# Fitting a nanobody to a helical site on an integrase

How can a binder cover greasy side chains when they lie among charges of both signs? This mostly helical site on an integrase from Gammaproteobacteria poses that problem. Arginines and glutamates sit beside nonpolar and aromatic residues, and burying a charge without a partner carries a cost.

Target, possibly a single domain of the integrase: MKPLLLEIHRITNGYARKGGKDNRAQQQRRMLAFGEFCIAQGAHSLGQVGGKHVIRYYRSEPMAELSDRTREAHYYALKQLWKLAEKQGCPPKPFTAERRQLPKQNR

Starting nanobody: QVQLQESGGGLVQAGGSLRLSCAASGRTSDTYAMGWFRQAPGKEREFVAAISFLYEATKYVDSVKGRFTISRDNSKNTVYLEMNSLKPEDTAVYYCGAGRVLWLQLLRPEKYDYWGQGTQVTVSS

Predicted structure:
């Protein structure tokens, strides 16, 4: 397993076990999906991960095509990851579907 | 553990259609994706299609795009592969795989933890 995914597992396993079974475990899976994306962007540790990775994640092929509700669920998982990793601030919020982002294209 | 049962294979003429099913039992919260792979005699197992449960999104190999559709039952226990406009080169044993497979791993058979026994699809000209 890549070091970044191991790091995410280590800091989040306690959290994932303590909550409602499906909710916190699903959040951990979304944190790991984000970690996979960050590895593809060249990150090796959570210290190398920042807001630019989050913005790129929301715009990546699968994430950009998700419903607003599902994309927001990833945001809340990343908020929790920031907290557990003791990162400063919060991750950027996702854009909503193109209706909020219409000023640049006919969508 | 997870047990996978494929069904729906058979013999069909070129241009025909088949629908494969993969029923999962013993399901765990650790199944992130399910996918279809195929293996013709003397060849390696190749990726056909997959659905990620993390993203509710699909991937296909180029040779089946527009002809094959992967979908998931609302019960979330069964995945289907609808195969249309079948060609003789689609002839293979089709395997269903499942596991803790992330989006960038979907095409990689070694990342899937569980496999069915396979179902034969034969397309005659």

All structures here are computed, and each outcome is inferred from the modelled interface rather than measured. Numbering runs sequentially along each chain, without an antibody scheme. Mutations are always in the binder, and each round is compared with the template, the best design up to that point.

At the start, the binder's CDR1 meets target R29 through S29 and Y32. In CDR2, L54 lies against target R29 and A33, and Y55 among target A33, Y57, P62, M63, L66 and H74. In CDR3, L102, W103 and L104 gather around target E36.

## Round 1: L54K/L104W

Does the L54K/L104W variant gain or lose affinity compared with the template?

Result: It is predicted to lose a great deal, and is dropped. The leucines rest against target R29, A33 and E36, whereas the variant cannot be placed reliably. Lysine may be repelled by target R29, or tryptophan may be too bulky, but the pair cannot separate these explanations.

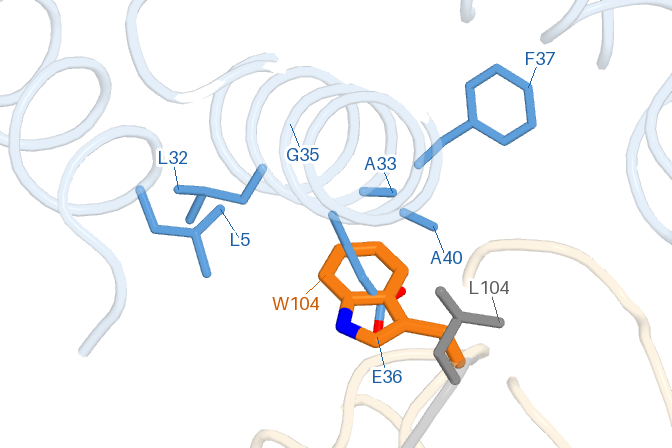
L104W, overlaid on the earlier pose near target E36, F37 and A40, with the old side chain gray, the new one orange and target residues blue. Dashes in these pictures mark polar contacts in a single prediction; the text goes by what most predictions agree on, which may be fewer bonds.

## Round 2: Y32R

Does Y32R improve, impair or maintain binding?

Result: It likely impairs binding severely, so the template stands. Binder Y32 lies against target R29, and with arginine there the model finds no convincing arrangement. Losing the ring and bringing positive charges together could both contribute.

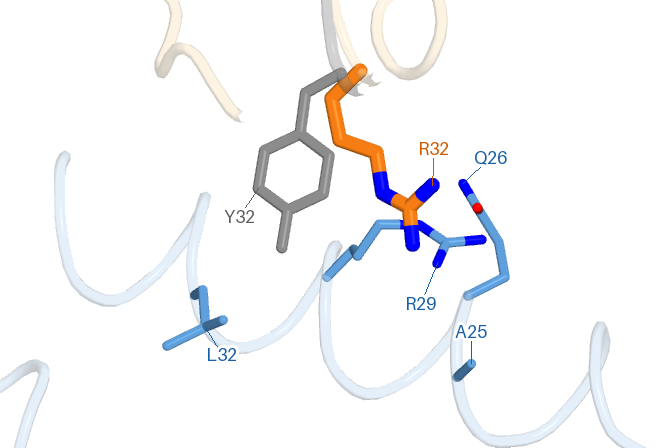
Y32R, overlaid on the earlier pose beside target Q26, R29 and L32.

## Round 3: L54V/W103D

Would L54V/W103D be a gain or a loss for binding?

Result: A large predicted loss, and neither mutation is kept. Binder L54 covers target R29 and A33, and W103 leans on target P62; the variant's position is uncertain. Both replacements offer less nonpolar surface, and aspartate adds negative charge near target E36, so either could be responsible.

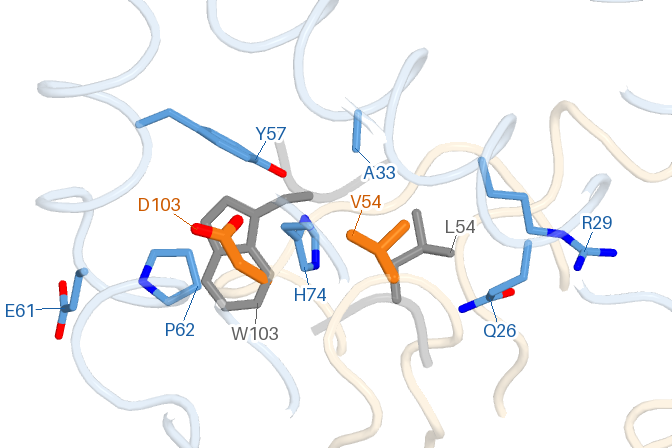
L54V/W103D, with target R29, A33, E61 and P62.

## Round 4: L104E

How does L104E rate as a modification to binding?

Result: Beneficial, most likely, and the variant becomes the template. Glutamate keeps the backbone hydrogen bond to target E36 but replaces leucine's packing with a nearby like charge, which does not explain a gain. The benefit may arise elsewhere, since binder L54 now reaches target L32 and binder E56 meets target Q26.

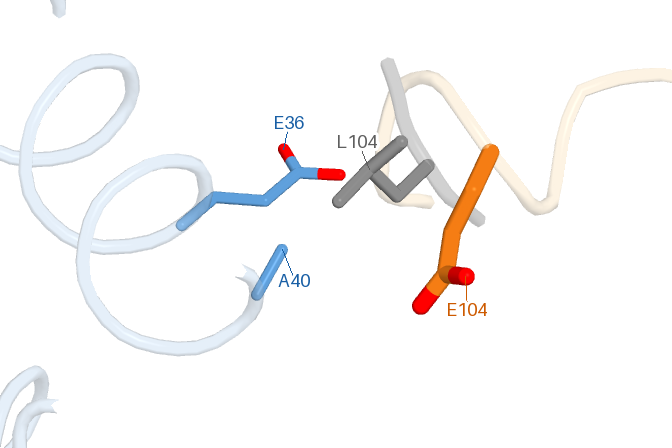
L104E, beside target E36 and A40.

## Round 5: F53L/E104R

Is affinity gained or lost with F53L/E104R?

Result: It is predicted to be gained, and both mutations enter the template. Binder position 53 hydrogen-bonds to target Q26 through the backbone with either residue. At 104, the backbone bond to target E36 persists, and arginine turns the like-charge pairing into a salt bridge. That is an attractive explanation, though F53L may share the credit.

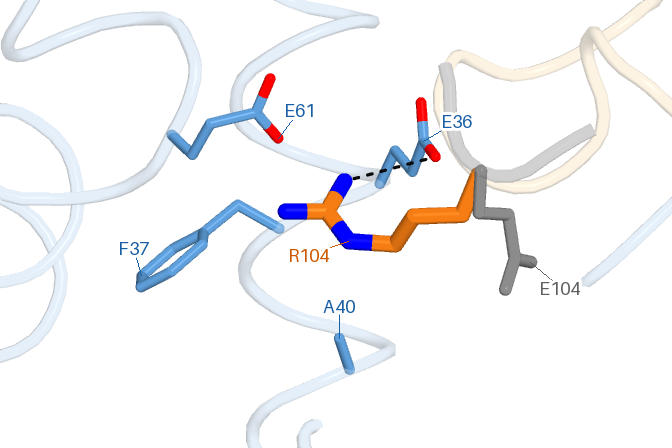
E104R, with target E36, F37, A40 and E61.

## Round 6: Y32V

Would you expect Y32V to improve, impair or maintain binding?

Result: It likely impairs binding sharply and is set aside. In the current template, binder Y32 hydrogen-bonds to target H9 and lies against target L32. Valine is short and has no hydroxyl, and the variant lacks a dependable pose. Together with round 2, this suggests that tyrosine's shape matters here.

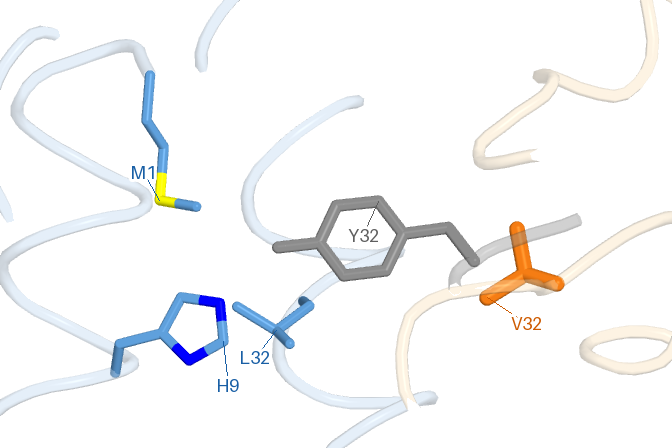
Y32V, with target M1, H9 and L32.

## Round 7: Y55E

Would binding gain or lose from Y55E?

Result: A heavy loss is predicted, leaving the template unchanged. Binder Y55 nestles among target A33, Y57, P62 and M63 and hydrogen-bonds to the A33 backbone. The glutamate variant cannot be docked with any certainty, plausibly because a carboxylate is costly to bury in such nonpolar surroundings.

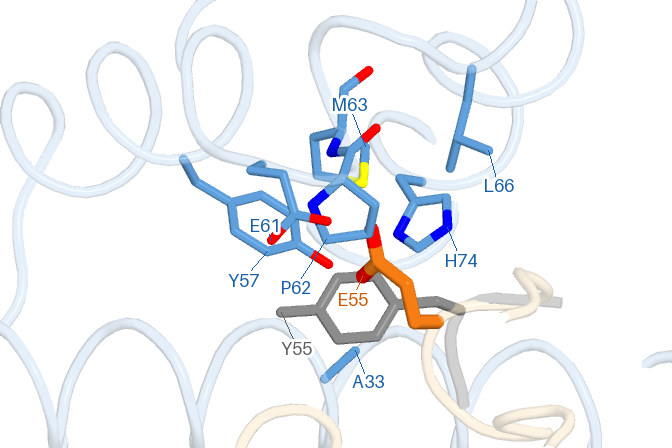
Y55E, overlaid on the earlier pose among target A33, Y57, P62 and M63.

## Round 8: A57M/W103R

How would you rate A57M/W103R for binding?

Result: Very harmful, most likely, so it is discarded. Binder A57 touches target P62, but methionine finds no lasting partner. Arginine at 103 retains the backbone bond to target E36 and the contact with P62, yet loses tryptophan's hydrogen bond and packing with target E61. Binder Y55 also leaves target Y57 and M63, so the mutations may jointly unsettle CDR2.

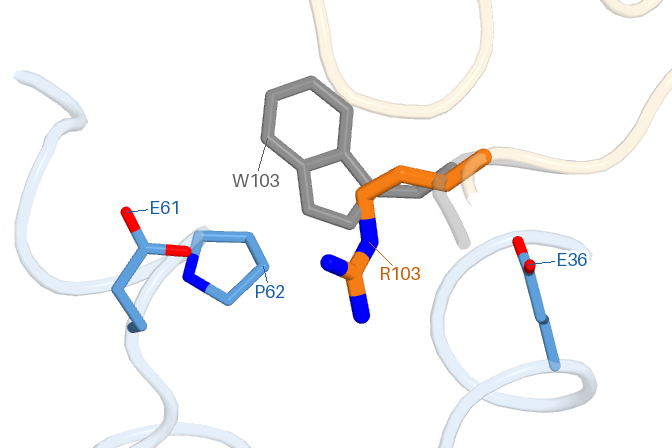
W103R, with target E36, E61 and P62.

## Round 9: L54I/L102N

Does L54I/L102N gain or lose affinity against the template?

Result: Predicted affinity falls steeply, and the template stays. Isoleucine at 54 keeps target A33 and gains a backbone bond with target H74, but gives up target R29 and L32. Asparagine at 102 only grazes target E36, where leucine covers both it and target L5. Binder Y32 also loses its bond to target H9. Altered branching, added polarity or both may spoil the fit.

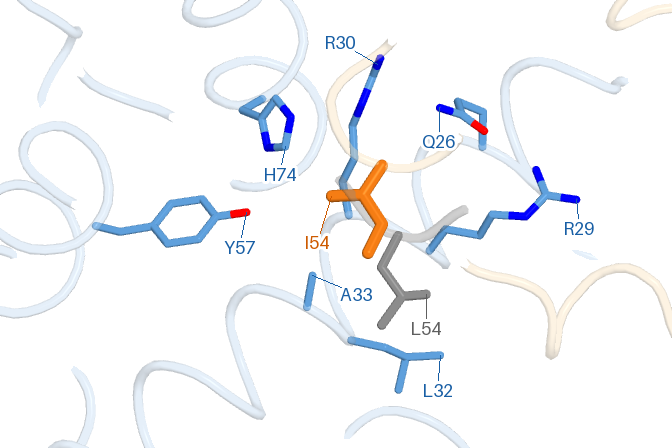
L54I, with target R29, L32, A33 and H74.

## Round 10: Y55Q/R104W

Is Y55Q/R104W likely to improve, impair or maintain binding?

Result: It likely impairs binding greatly and goes no further. The pair removes the ring lying against target Y57, P62 and M63 along with the salt bridge to target E36. No trustworthy pose emerges, and the blame cannot be divided.

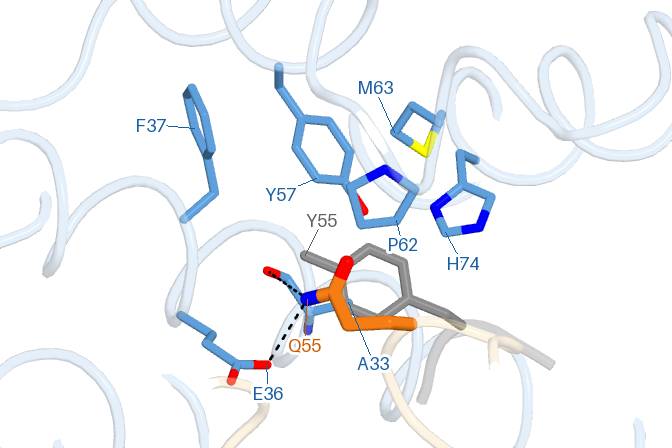
Y55Q, among target A33, Y57, P62 and M63.

## Round 11: Y55R

Would Y55R be a gain or a loss for binding?

Result: A large loss in the model, so tyrosine stays. Its contacts with target A33, Y57, P62 and M63 give way to an unresolved placement. Because both signs of charge fare badly at binder position 55, the pocket appears to prefer an uncharged occupant.

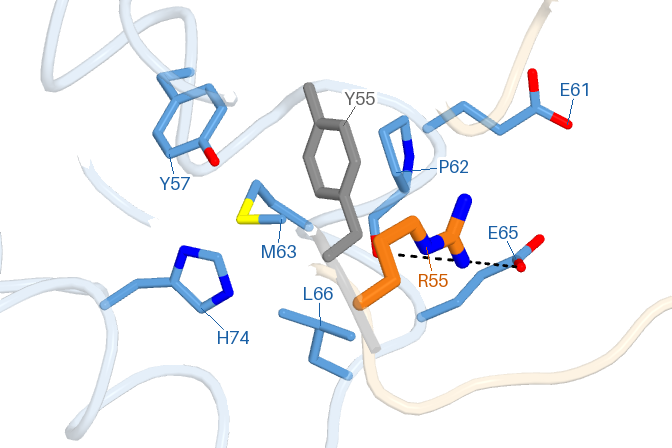
Y55R, with target Y57, E61, P62 and M63.

## Round 12: L102K/W103K

How does L102K/W103K rate as a change to binding?

Result: Strongly harmful, most likely, and it is not adopted. The binder shifts on the target. Its K102 holds no consistent contact, while K103 trades target E36, E61 and P62 for a salt bridge with target E65. That bridge and new CDR1 hydrogen bonds apparently cannot repay the lost fit, which includes binder Y32's bond to target H9.

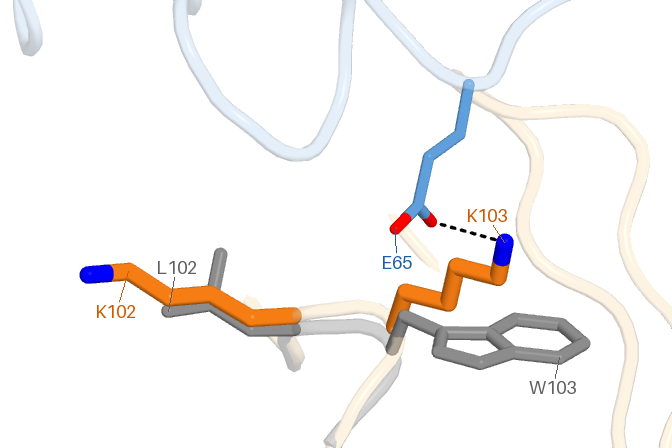
L102K/W103K near target E65, with the old binder overlaid on the new pose.

## Round 13: Y55F/E56P

Does the Y55F/E56P variant gain or lose affinity?

Result: It is expected to lose much of its affinity, and the template holds. Phenylalanine stays with target P62 and M63 but exchanges target A33 and Y57 for L66 and H74. Proline at 56 forfeits glutamate's contact with target Q26 and its salt bridge to target R30, and may also constrain the loop. This round alone cannot say which mutation matters more.

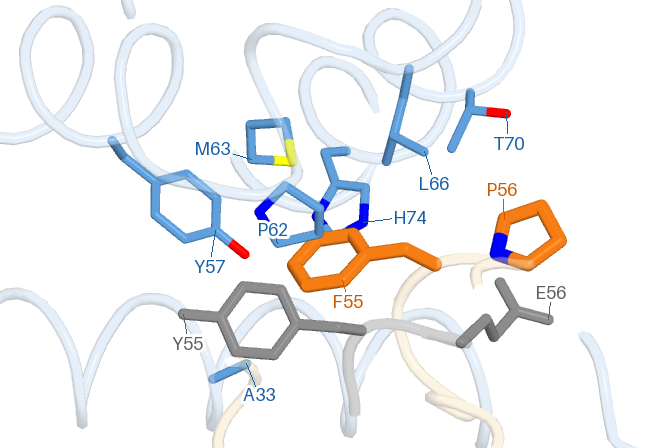
Y55F/E56P, with target P62, M63, L66 and H74.

## Round 14: Y55F

Does Y55F alone improve, impair or maintain binding?

Result: It likely maintains binding, and with no clear advantage the template keeps tyrosine. The hydrogen bond to the target A33 backbone disappears, but the ring still meets target A33, Y57, P62 and M63. The ring therefore seems to matter more than the hydroxyl. This also implicates E56P in round 13, at least alongside phenylalanine.

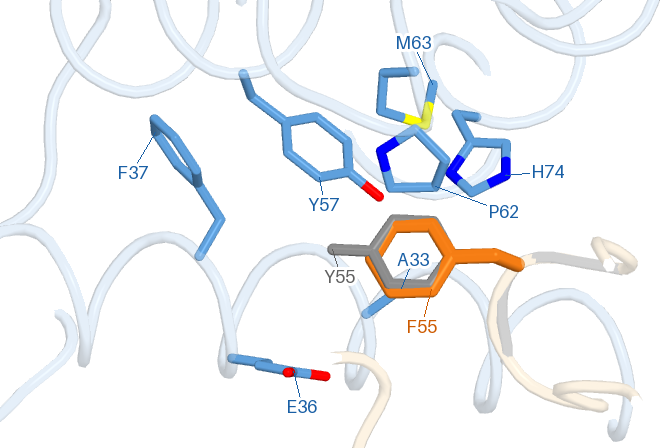
Y55F, among target A33, Y57, P62 and M63.

## Round 15: L54E/R104H

Would L54E/R104H bring a gain or a loss in binding?

Result: A large computed loss, so neither is carried forward. Glutamate at 54 leaves target L32 and makes backbone bonds with target R30 and H74, but forms no salt bridge with the nearby arginines. Histidine at 104 merely brushes target E36, losing both the salt bridge and the backbone bond. Either change could account for the decline.

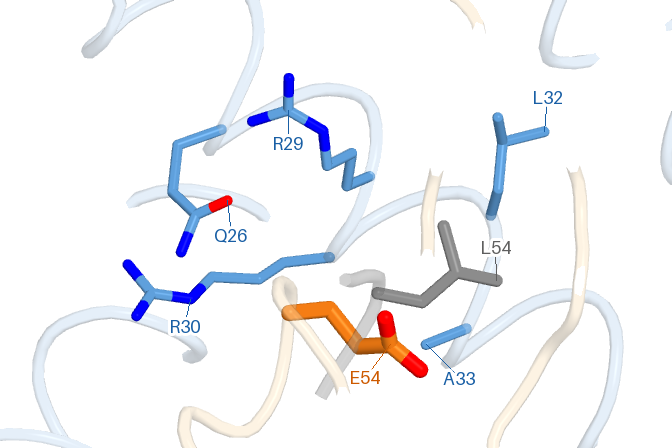
L54E, with target R29, R30, L32 and A33.

## Round 16: Y55T

How should Y55T be rated for binding?

Result: Very harmful, most likely, and the template is retained. Threonine only skims target A33, Y57 and L66, without tyrosine's hold on P62 and M63. Binder L53 and E56 also lose their links to target Q26 and R30. A small side chain probably leaves the pocket underfilled and loosens the surrounding loop.

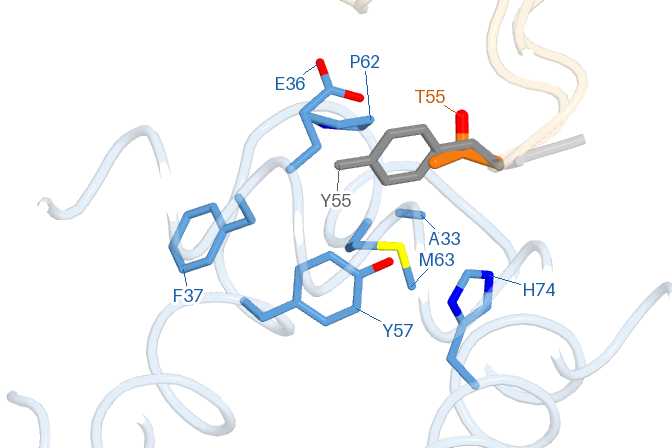
Y55T, with target A33, Y57, P62 and M63.

## Round 17: R100Y/W103N

Is affinity gained or lost with R100Y/W103N?

Result: A great deal is predicted to be lost, and the pair is dropped. Binder R100 touches target M1 and W103 spans target E36, E61 and P62, but the variant has no well-defined pose. Asparagine's small size is a plausible cause, although R100Y may contribute.

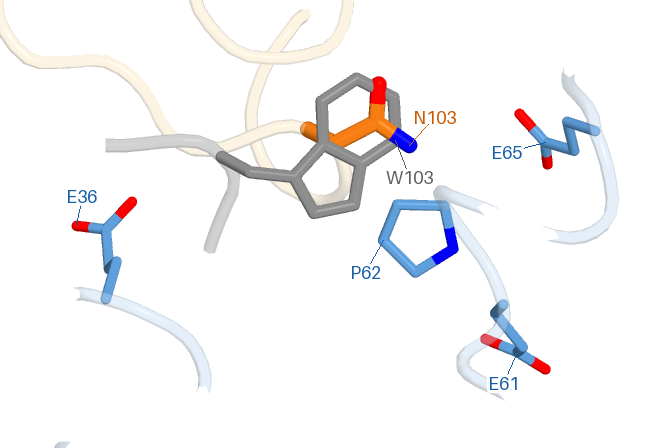
W103N, with target E36, E61, P62 and E65.

## What this target wants

The best design comes from round 5 and differs from the start by F53L/L104R. It is predicted to bind far better than the starting nanobody, with a confidently modelled interface.

Final sequence: QVQLQESGGGLVQAGGSLRLSCAASGRTSDTYAMGWFRQAPGKEREFVAAISLLYEATKYVDSVKGRFTISRDNSKNTVYLEMNSLKPEDTAVYYCGAGRVLWRQLLRPEKYDYWGQGTQVTVSS

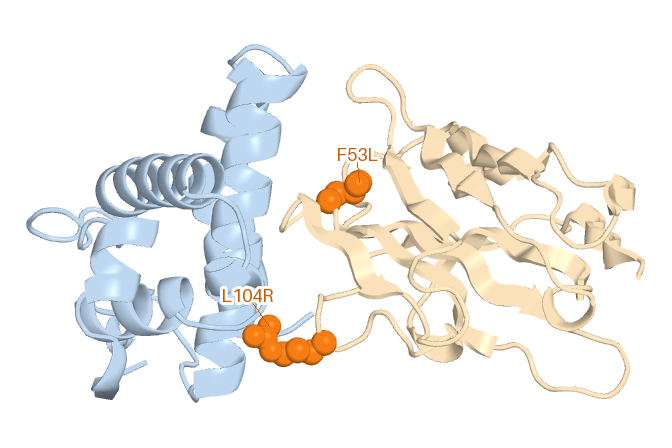
The final complex, with the target pale blue, the binder pale orange and side chains that differ from the start as orange spheres.

The predictions favor an aromatic ring at binder position 55, either tyrosine or phenylalanine, against target A33, Y57, P62 and M63. They favor tyrosine at 32, beside target H9 and L32. Binder L54, L102 and W103 supply further packing and look worth keeping, though each is only ever changed as part of a pair.

For charge, they favor E56 opposite target R30 and R104 opposite target E36. The backbone bond from position 104 persists with leucine, glutamate and arginine, so the side chain there has some latitude.

They disfavor a charged or small residue at 55, arginine or valine at 32, and probably proline at 56. Above all, they argue against trading well-fitted nonpolar surface for the prospect of a new salt bridge.